The target is a head-tail adaptor from a Streptomyces phage, a protein of the kind that joins the capsid to the tail. Its binding site spans a face of β-strands, the neighbouring loops and a short helical stretch. The structures and binding outcomes described here all come from computation, and none has been measured.

Target sequence: MLLLPTDDVTILTRPEATRDRQNNRVVDWSDAERTTYRARVQFLSSTETEQQGDQVITDLEVFLPPEAVVTAVDQAEVDGVTYRVHGKPQVQRGAGPIAQLDHMRIVLREVTG

Starting binder: SKAELEENVKEFRKLVRRLEPKAKDFYRAIKPELSSLVSRAERALADDDDDDDEVIRSLRSKLGHFIYRIQQIIEEADQ

Modelled complex:
């Protein structure tokens, strides 16, 4: 029986900005290149704000192949929900047998409310 | 939370049991780190004063990373 990572994570590479009819810079995420990785997703935190119209901030920790292409300005989709990459992706590589534990770690953030 | 850490530890132990016969040289090379991680996680689970979210989060992150990679190593060995 094969053991598989439990999650698929799709990285949406930030597309080039264009100009609308009013000459504003806009990014159309429907144009994003989409790359799906077998990953592991773990819940990291959920925080409610105190203000009127309360917001919930949800953070996920995601482990990806070390060769994944992700930047801090990209987005990701997990189970149909779109998240922003929060902070700098972290790649760890080792030497010898430890290199088999190489990975990329990212934090994904969604704000709802 | 400690409940989530406990589930990580259970999942990790299951994978380590499967890893040993499938990748003996790799297992032997990383066994000290595997044992250390389990010991630290079990101490955090047993310690009422050690509900520090930072400690729990750090342990869950390390377990998550090991689980992710060990699952793939087992998959490759099974092919």
């Amino acid at each position: 029986m094969l053991l598989l990572p439990t999650d698929d994570v799709t990285i949406l590479t930030r597309p080039e900005a264009t100009r609308d009819r009013q000459n504003n810079r806009v990014v159309d995420w429907s144009d994003a290149e989409r790359t799906t990785y077998r990953a592991r997703v773990q819940f990291l935190s959920s925080t409610e704000t105190e203000q009127q119209g309360d917001q919930v901030i949800t953070d996920l920790e995601v482990f990806l192949p070390p060769e994944a292409v992700v930047t801090a300005v990209d987005q990701a989709e997990v189970d149909g929900v779109t998240y922003r990459v929060h902070g700098k992706p972290q790649v760890q590589r080792g030497a010898g047998p430890i290199a088999q534990l190489d990975h990329m770690r990212i934090v994904l953030r969604e704000v709802t409310g | 939370s400690k409940a989530e850490l406990e589930e990580n530890v259970k999942e990790f132990r299951k994978l380590v049991r499967r890893l040993e016969p499938k990748a003996k040289d790799f297992y032997r090379a990383i066994k000290p780190e595997l044992s250390s991680l389990v010991s630290r996680a079990e101490r955090a689970l047993a310690d009422d004063d050690d509900d520090d979210d930072e400690v729990i989060r750090s342990l869950r992150s390390k377990l998550g990373h090991f689980i992710y990679r060990i699952q793939q190593i087992i998959e490759e060995a099974d092919q």

The target's strands present R38, A39, R40, Q42, F43, L44, E61, F63, L64, H103 and R105, and its helical stretch presents P97, I98, Q100 and L101. The binder has three helices. Helix 3 lies across the strands, helix 2 meets the helical stretch, and helix 1 reaches the target's R40. Each step mutates the template, meaning the best design so far, and is compared with it. All mutations are in the binder.

## Step 1: E33R, R57P, F66L

In the starting template, E33 grazes the target's I98, R57 rests on its L44, and F66 sits against its L101. Replacing them is predicted to impair binding severely. L66 still reaches L101, but R33 and P57 find no lasting partner, and the binder's R60 loses its backbone hydrogen bond to the target's Q42. Proline probably disturbs helix 3, though the three mutations cannot be separated.

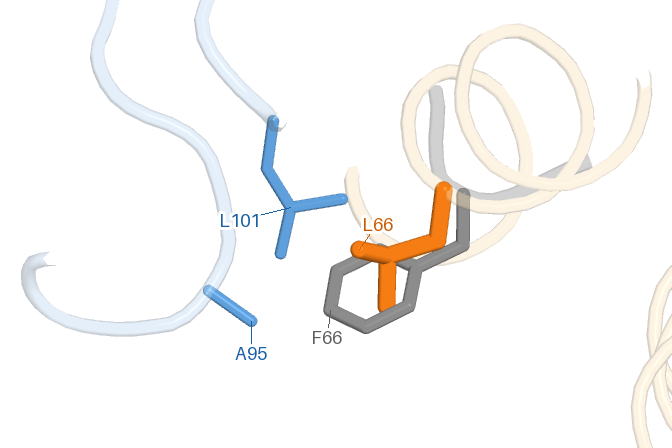
F66L beside the target's A95 and L101, with the old side chain in gray, the new one in orange and target residues in blue. Throughout, dashed lines are the polar contacts of just the one model drawn; a bond that most other predictions lack is treated as absent in the text.

## Step 2: L15M, F66L

F66L, at the contact with the target's L101, is now paired with a mutation of L15, which has no steady partner on the target. The complex is predicted to be strongly destabilized. L66 keeps L101 and M15 stays out of the interface, but the binder's F26 and A29 leave the target's P97, with F26 picking up I98. The phenylalanine at 66 may help position helix 2, although M15 could also disturb the fold.

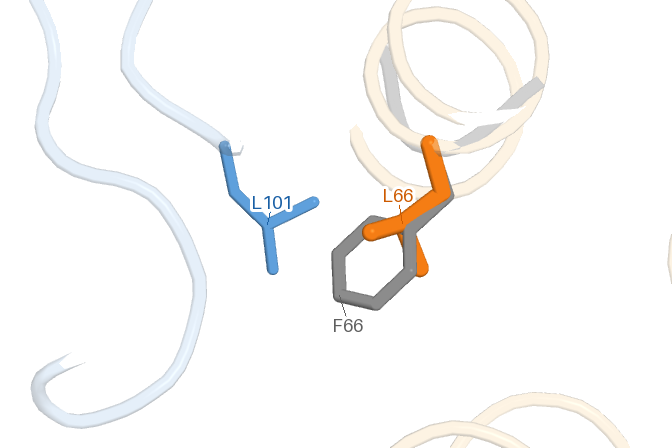
F66L next to the target's L101.

## Step 3: E11G, R69A, E75T

E11 forms a salt bridge with the target's R40, and E75 brushes its P5 and R38. R69 lies on the target's L101 and hydrogen-bonds to the backbone of its Q100 and D102. The prediction is a large loss of binding. The salt bridge and these hydrogen bonds vanish, A69 keeps only L101, and the binder shifts, with helix 2 moving from the target's P97 to I98. Short side chains apparently cannot supply these polar anchors.

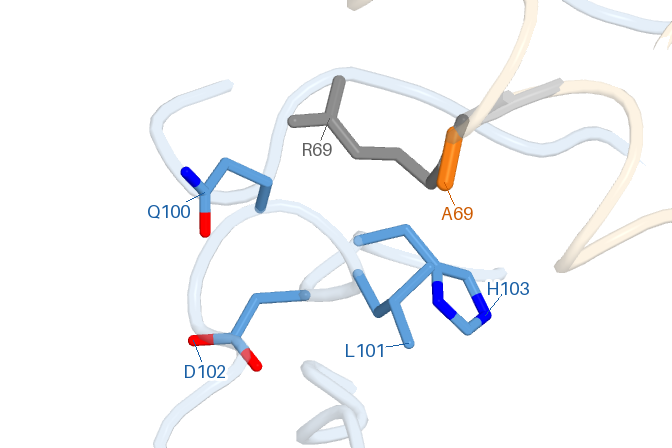
R69A with the target's Q100, L101, D102 and H103.

## Step 4: R60L, S61Y, Y68W

R60 hydrogen-bonds to the target's Q42 and F43, and S61 to its E61. Y68 covers the target's A39, R40, F63 and L64 while bonding to the backbone of R38. These mutations are predicted to destabilize the complex greatly, and no reliable binding mode emerges. The larger rings at 61 and 68 may be hard to fit against the strands, but there are no contacts to confirm this.

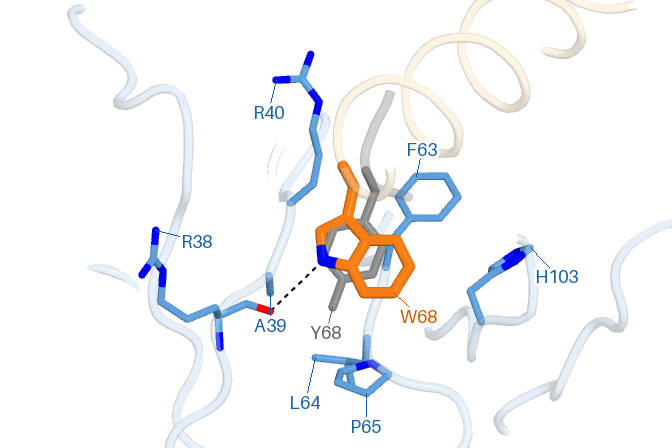
Y68W among the target's R38, A39, R40, F63, L64, P65 and H103.

## Step 5: F26H, F66E, I73V

F26 nestles against the target's P97, Q100 and L101, F66 shares L101, and I73 just reaches Q100. Predicted binding is badly impaired. H26 only skims L101, E66 and V73 lose the target, and the binder shifts, breaking its R69 hydrogen bonds. This largely nonpolar patch probably offers little to repay burying polar or charged groups.

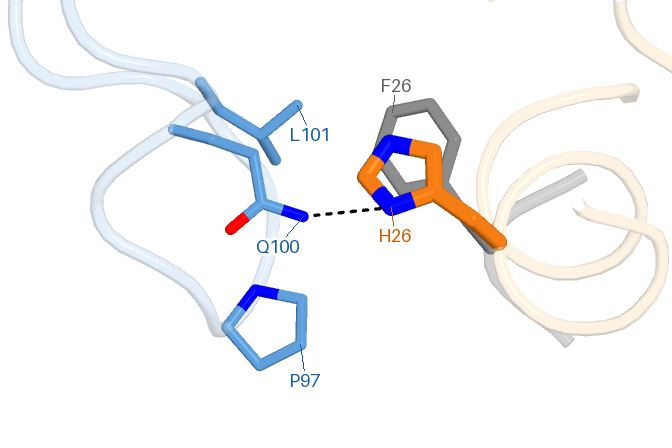
F26H facing the target's P97, Q100 and L101.

## Step 6: E11Y, F26H, H65N

Each helix is mutated: E11 pairs with the target's R40, F26 covers its P97, Q100 and L101, and H65 leans on its F63 and H103. Together the mutations are predicted to destabilize the complex sharply, leaving the binder's placement uncertain. Losing a charge pair and hydrophobic packing at once is a plausible cause, and the share due to N65 is unknown.

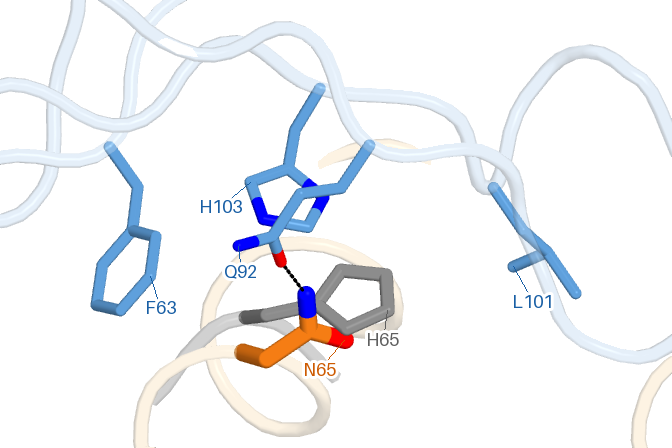
H65N near the target's F63, Q92, L101 and H103.

## Step 7: E11A, I30T, Q71N

Besides E11, the partner of the target's R40, this step changes I30 and Q71, which lightly touch the target's I98 and P5, respectively. Binding is predicted to suffer heavily, and the binder has no dependable position. Every variant lacking E11 has fared poorly, which suggests that the salt bridge matters, though other mutations always accompany its loss.

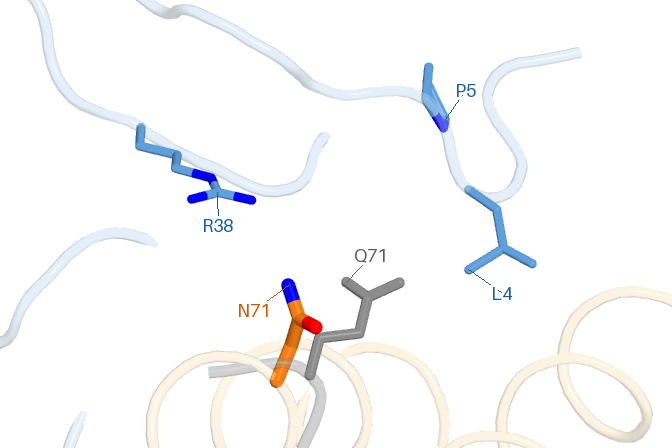
Q71N beside the target's L4, P5 and R38.

## Step 8: R60Q, I67D

R60 bonds to the target's Q42 and F43, while I67 lies against its R40. The pair of mutations is predicted to impair binding greatly, with no trustworthy arrangement of the complex. An aspartate near arginine might look attractive, but it gives up nonpolar surface and favors helices poorly, so D67 is a reasonable suspect.

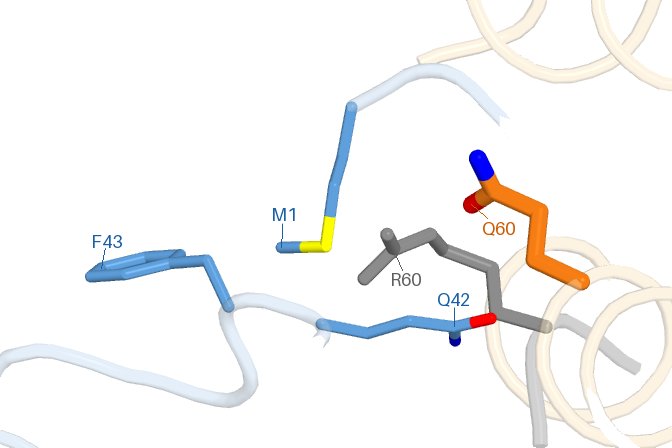
R60Q with the target's M1, Q42 and F43.

## Step 9: A29H, Y68R

A29 sits against the target's P97, and Y68 spreads over its strand face from R38 to L64. A major destabilization of the complex is predicted, and the binder finds no convincing seat. R68 would bring positive charge close to the target's R38 and R40, and H29 may crowd P97; either could be responsible.

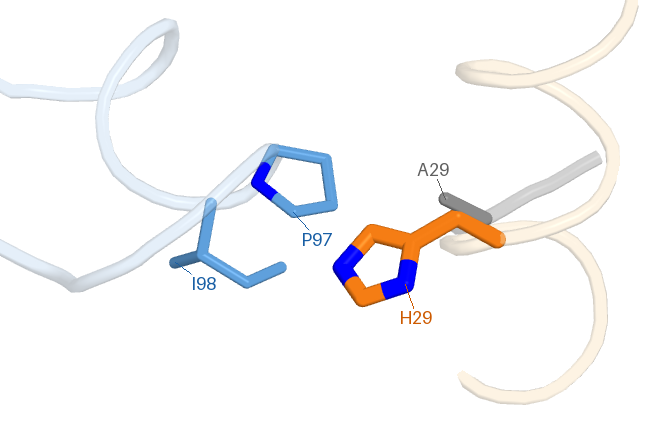
A29H near the target's P97 and I98, with the variant overlaid on the template's pose.

## Step 10: E4L, Y68F, Q71E

E4 grazes the target's F43 and Q71 its P5. Y68 covers the target's A39, R40, F63 and L64, with a hydrogen bond to the R38 backbone. The new combination is predicted to improve binding and becomes the template. F68 loses that bond but keeps the packing and extends it to the target's R38 and P65. E71 hydrogen-bonds to the target's T6, while the binder's L4 still only grazes F43. The site seems to value the ring more than the hydroxyl, although no mutation can claim the gain alone.

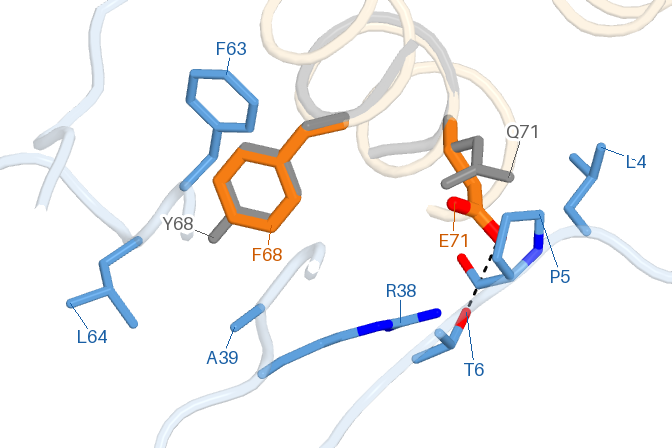
Y68F and Q71E with the target's L4, P5, T6, R38, A39, F63 and L64.

## Step 11: R60E, G64S, F68E

R60 bonds to the target's Q42 and F43, G64 lies just within reach of its R40, Q42 and F63, and F68 fills the patch around its A39 and L64. This set is predicted to destabilize the complex drastically, and no credible binding mode remains. Both charges have now fared badly at 68, consistent with a need for nonpolar packing despite the nearby arginines.

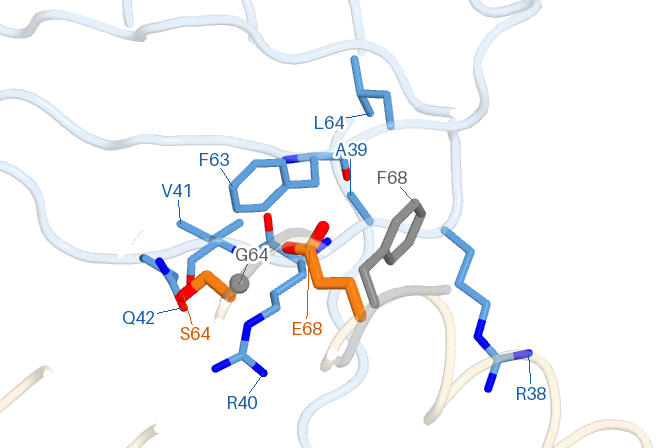
F68E and G64S by the target's R38, A39, R40, V41, Q42, F63 and L64, with the variant overlaid on the template's pose.

## Step 12: H65G, R69K

H65 rests on the target's F63 and H103, and R69 touches its L101 and bonds to the Q100 and D102 backbone. The two mutations are predicted to stabilize the complex, and both pass into the template. G65 makes only slight contact, while K69 trades the hydrogen bonds for packing along L101, D102 and H103. Elsewhere, the binder's S61 gains a hydrogen bond to the target's R105 and I30 reaches its I98, while E71 lets go of T6. Removing the histidine may let helix 3 settle closer and make room for lysine.

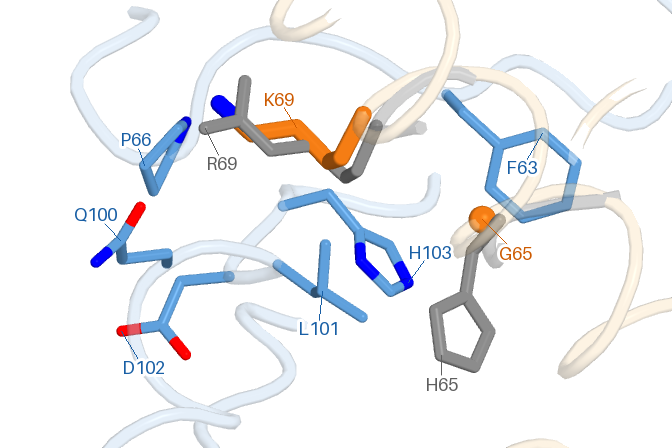
R69K and H65G with the target's F63, P66, Q100, L101, D102 and H103.

## Step 13: F26M, E33M, R60K

In this template, F26 covers the target's P97, Q100 and L101, E33 lies on its I98, and R60 bonds to its Q42 and F43. The variant is predicted to impair binding. K60 keeps the F43 bond and adds a salt bridge to the target's E61, but M26 retains only Q100, M33 makes glancing contacts, and the binder's A29 leaves P97. The looser fit of helix 2 probably outweighs the new charge pair.

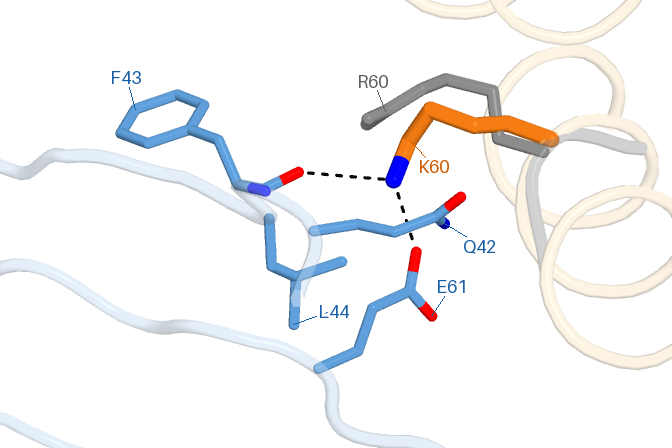
R60K beside the target's Q42, F43, L44 and E61.

## Step 14: R60Y, K69H, E71L

R60 bonds to the target's Q42 and F43, K69 runs along its L101, D102 and H103, and E71 has no steady partner. Predicted binding is impaired. Y60 keeps the bonds and adds packing, H69 hydrogen-bonds to L101 and H103, and L71 meets the target's L4. These gains do not explain the result, but the binder's I30 leaves the target's P97 and I98 and its F26 leaves Q100, so the cost may lie in helix 2.

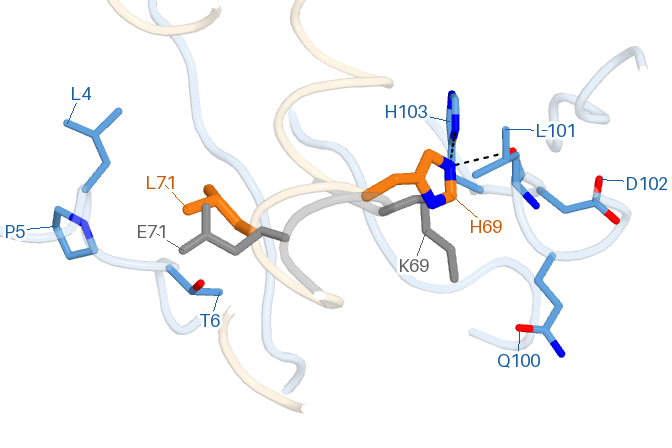
K69H and E71L with the target's L4, P5, T6, Q100, L101, D102 and H103.

## Step 15: G64R, I67W

G64 barely reaches the target's R40, Q42 and F63, and I67 rests on R40. Enlarging both is predicted to destabilize the complex. R64 engages the target's Q42, F63 and E61, but W67 finds no lasting contact. The binder's E71 replaces E11 as the partner of R40, and its R60 loses its hydrogen bonds. The added bulk seems to displace existing interactions.

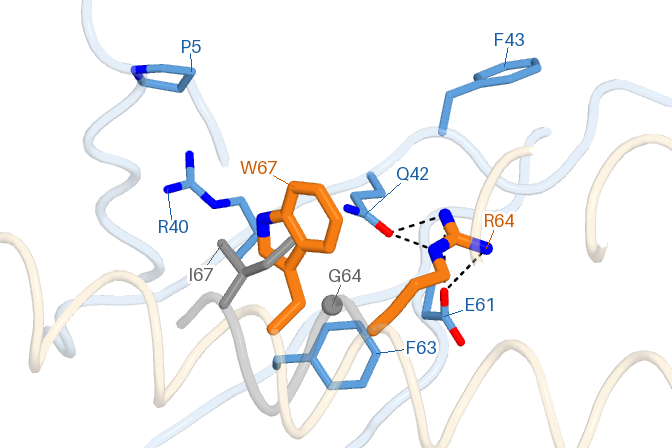
G64R and I67W among the target's P5, R40, Q42, F43, E61 and F63.

## Step 16: S61F, I70M

S61 hydrogen-bonds to the target's E61 and R105, and I70 lightly touches its L101. The swap is predicted to impair binding. M70 remains peripheral, and F61 leans on R105 without the hydrogen bonds. The binder's R60 turns from the target's Q42 and F43 to its E61. A small hydroxyl group probably suits this charged spot better than a ring.

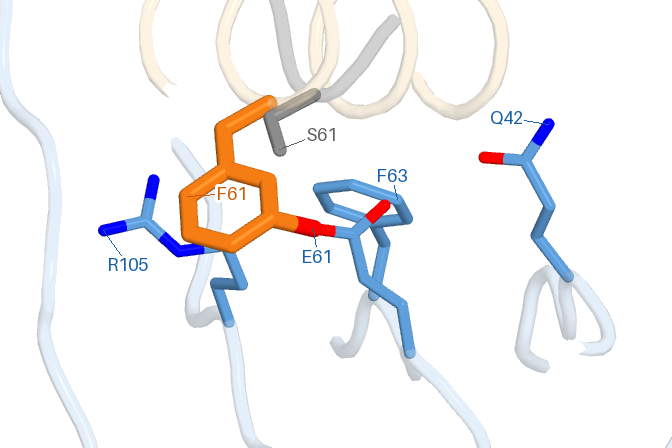
S61F near the target's Q42, E61, F63 and R105.

## Step 17: E7Y, G65D

E7 has no regular contact with the target, and G65 just skims its F63 and H103. Here the complex is predicted to be severely destabilized, with the binder's position unresolved. D65 is the likelier cause, since it would press a carboxylate against an aromatic surface.

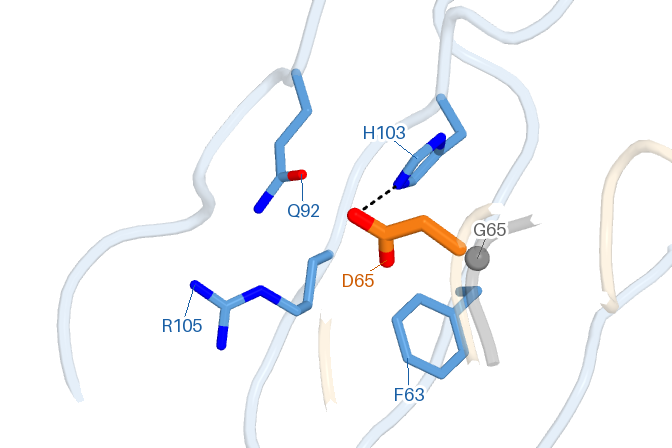
G65D facing the target's F63, Q92, H103 and R105.

## Step 18: E6R, R60S

E6 makes no steady contact, while R60 bonds to the target's Q42 and F43. Predicted binding is essentially unchanged, and the template is kept. Neither new residue holds the target; the binder's Q72 gains contact with the target's R38, and its R57 comes near the like-charged R105. R60 thus appears dispensable here, which casts suspicion on the accompanying mutations in earlier steps that replaced it.

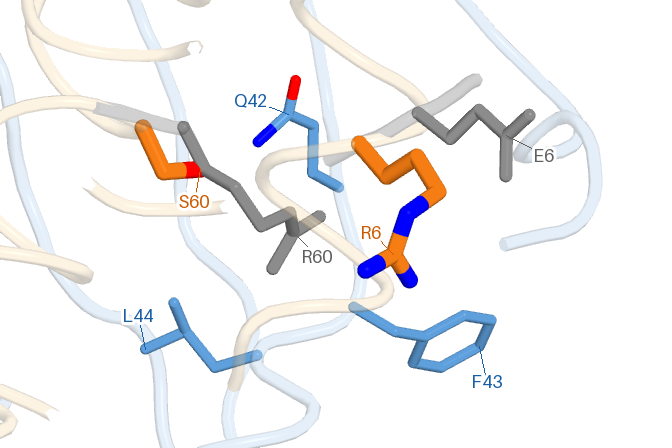
R60S and E6R, with the target's Q42, F43 and L44.

## What the target wants

The best design is the template from step 12, carrying E4L, H65G, Y68F, R69K and Q71E. It is predicted to bind far better than the start, and its interface is modelled with confidence.

Final binder: SKALLEENVKEFRKLVRRLEPKAKDFYRAIKPELSSLVSRAERALADDDDDDDEVIRSLRSKLGGFIFKIEQIIEEADQ

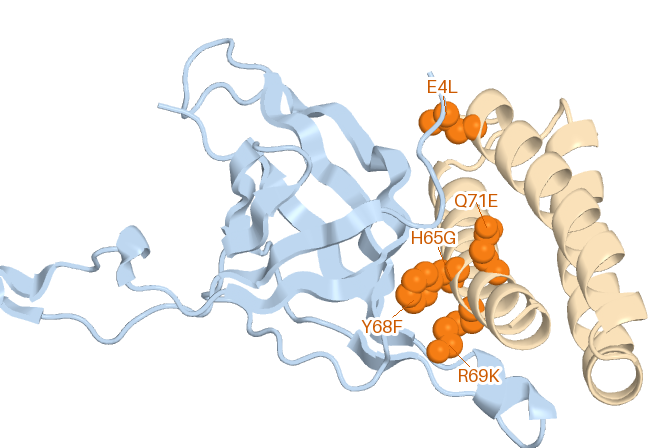
The final complex, with the target in pale blue, the binder in pale orange and the mutated side chains as orange spheres.

Because mutations always came in groups, preferences at single positions are inferences. The predictions favor two hydrophobic anchors. One is the binder's F68, on the target's patch of R38, A39, R40, F63, L64 and P65. The other is the binder's F26 and F66, helped by A29 and I30, around the target's P97, I98 and L101.

Between these anchors, the predictions favor small residues on helix 3: glycine at 64 and 65, and serine at 61 to bond with the target's E61 and R105. They also favor lysine at 69 along the target's L101, D102 and H103, and isoleucine at 67 and glutamate at 11 against its R40. Position 60 can tolerate serine.

The predictions argue against charge at binder positions 65 to 68, replacements for the three phenylalanines, bulk at 61, 64 or 67, and proline within helix 3. They also give little reward for new contacts that unseat existing ones.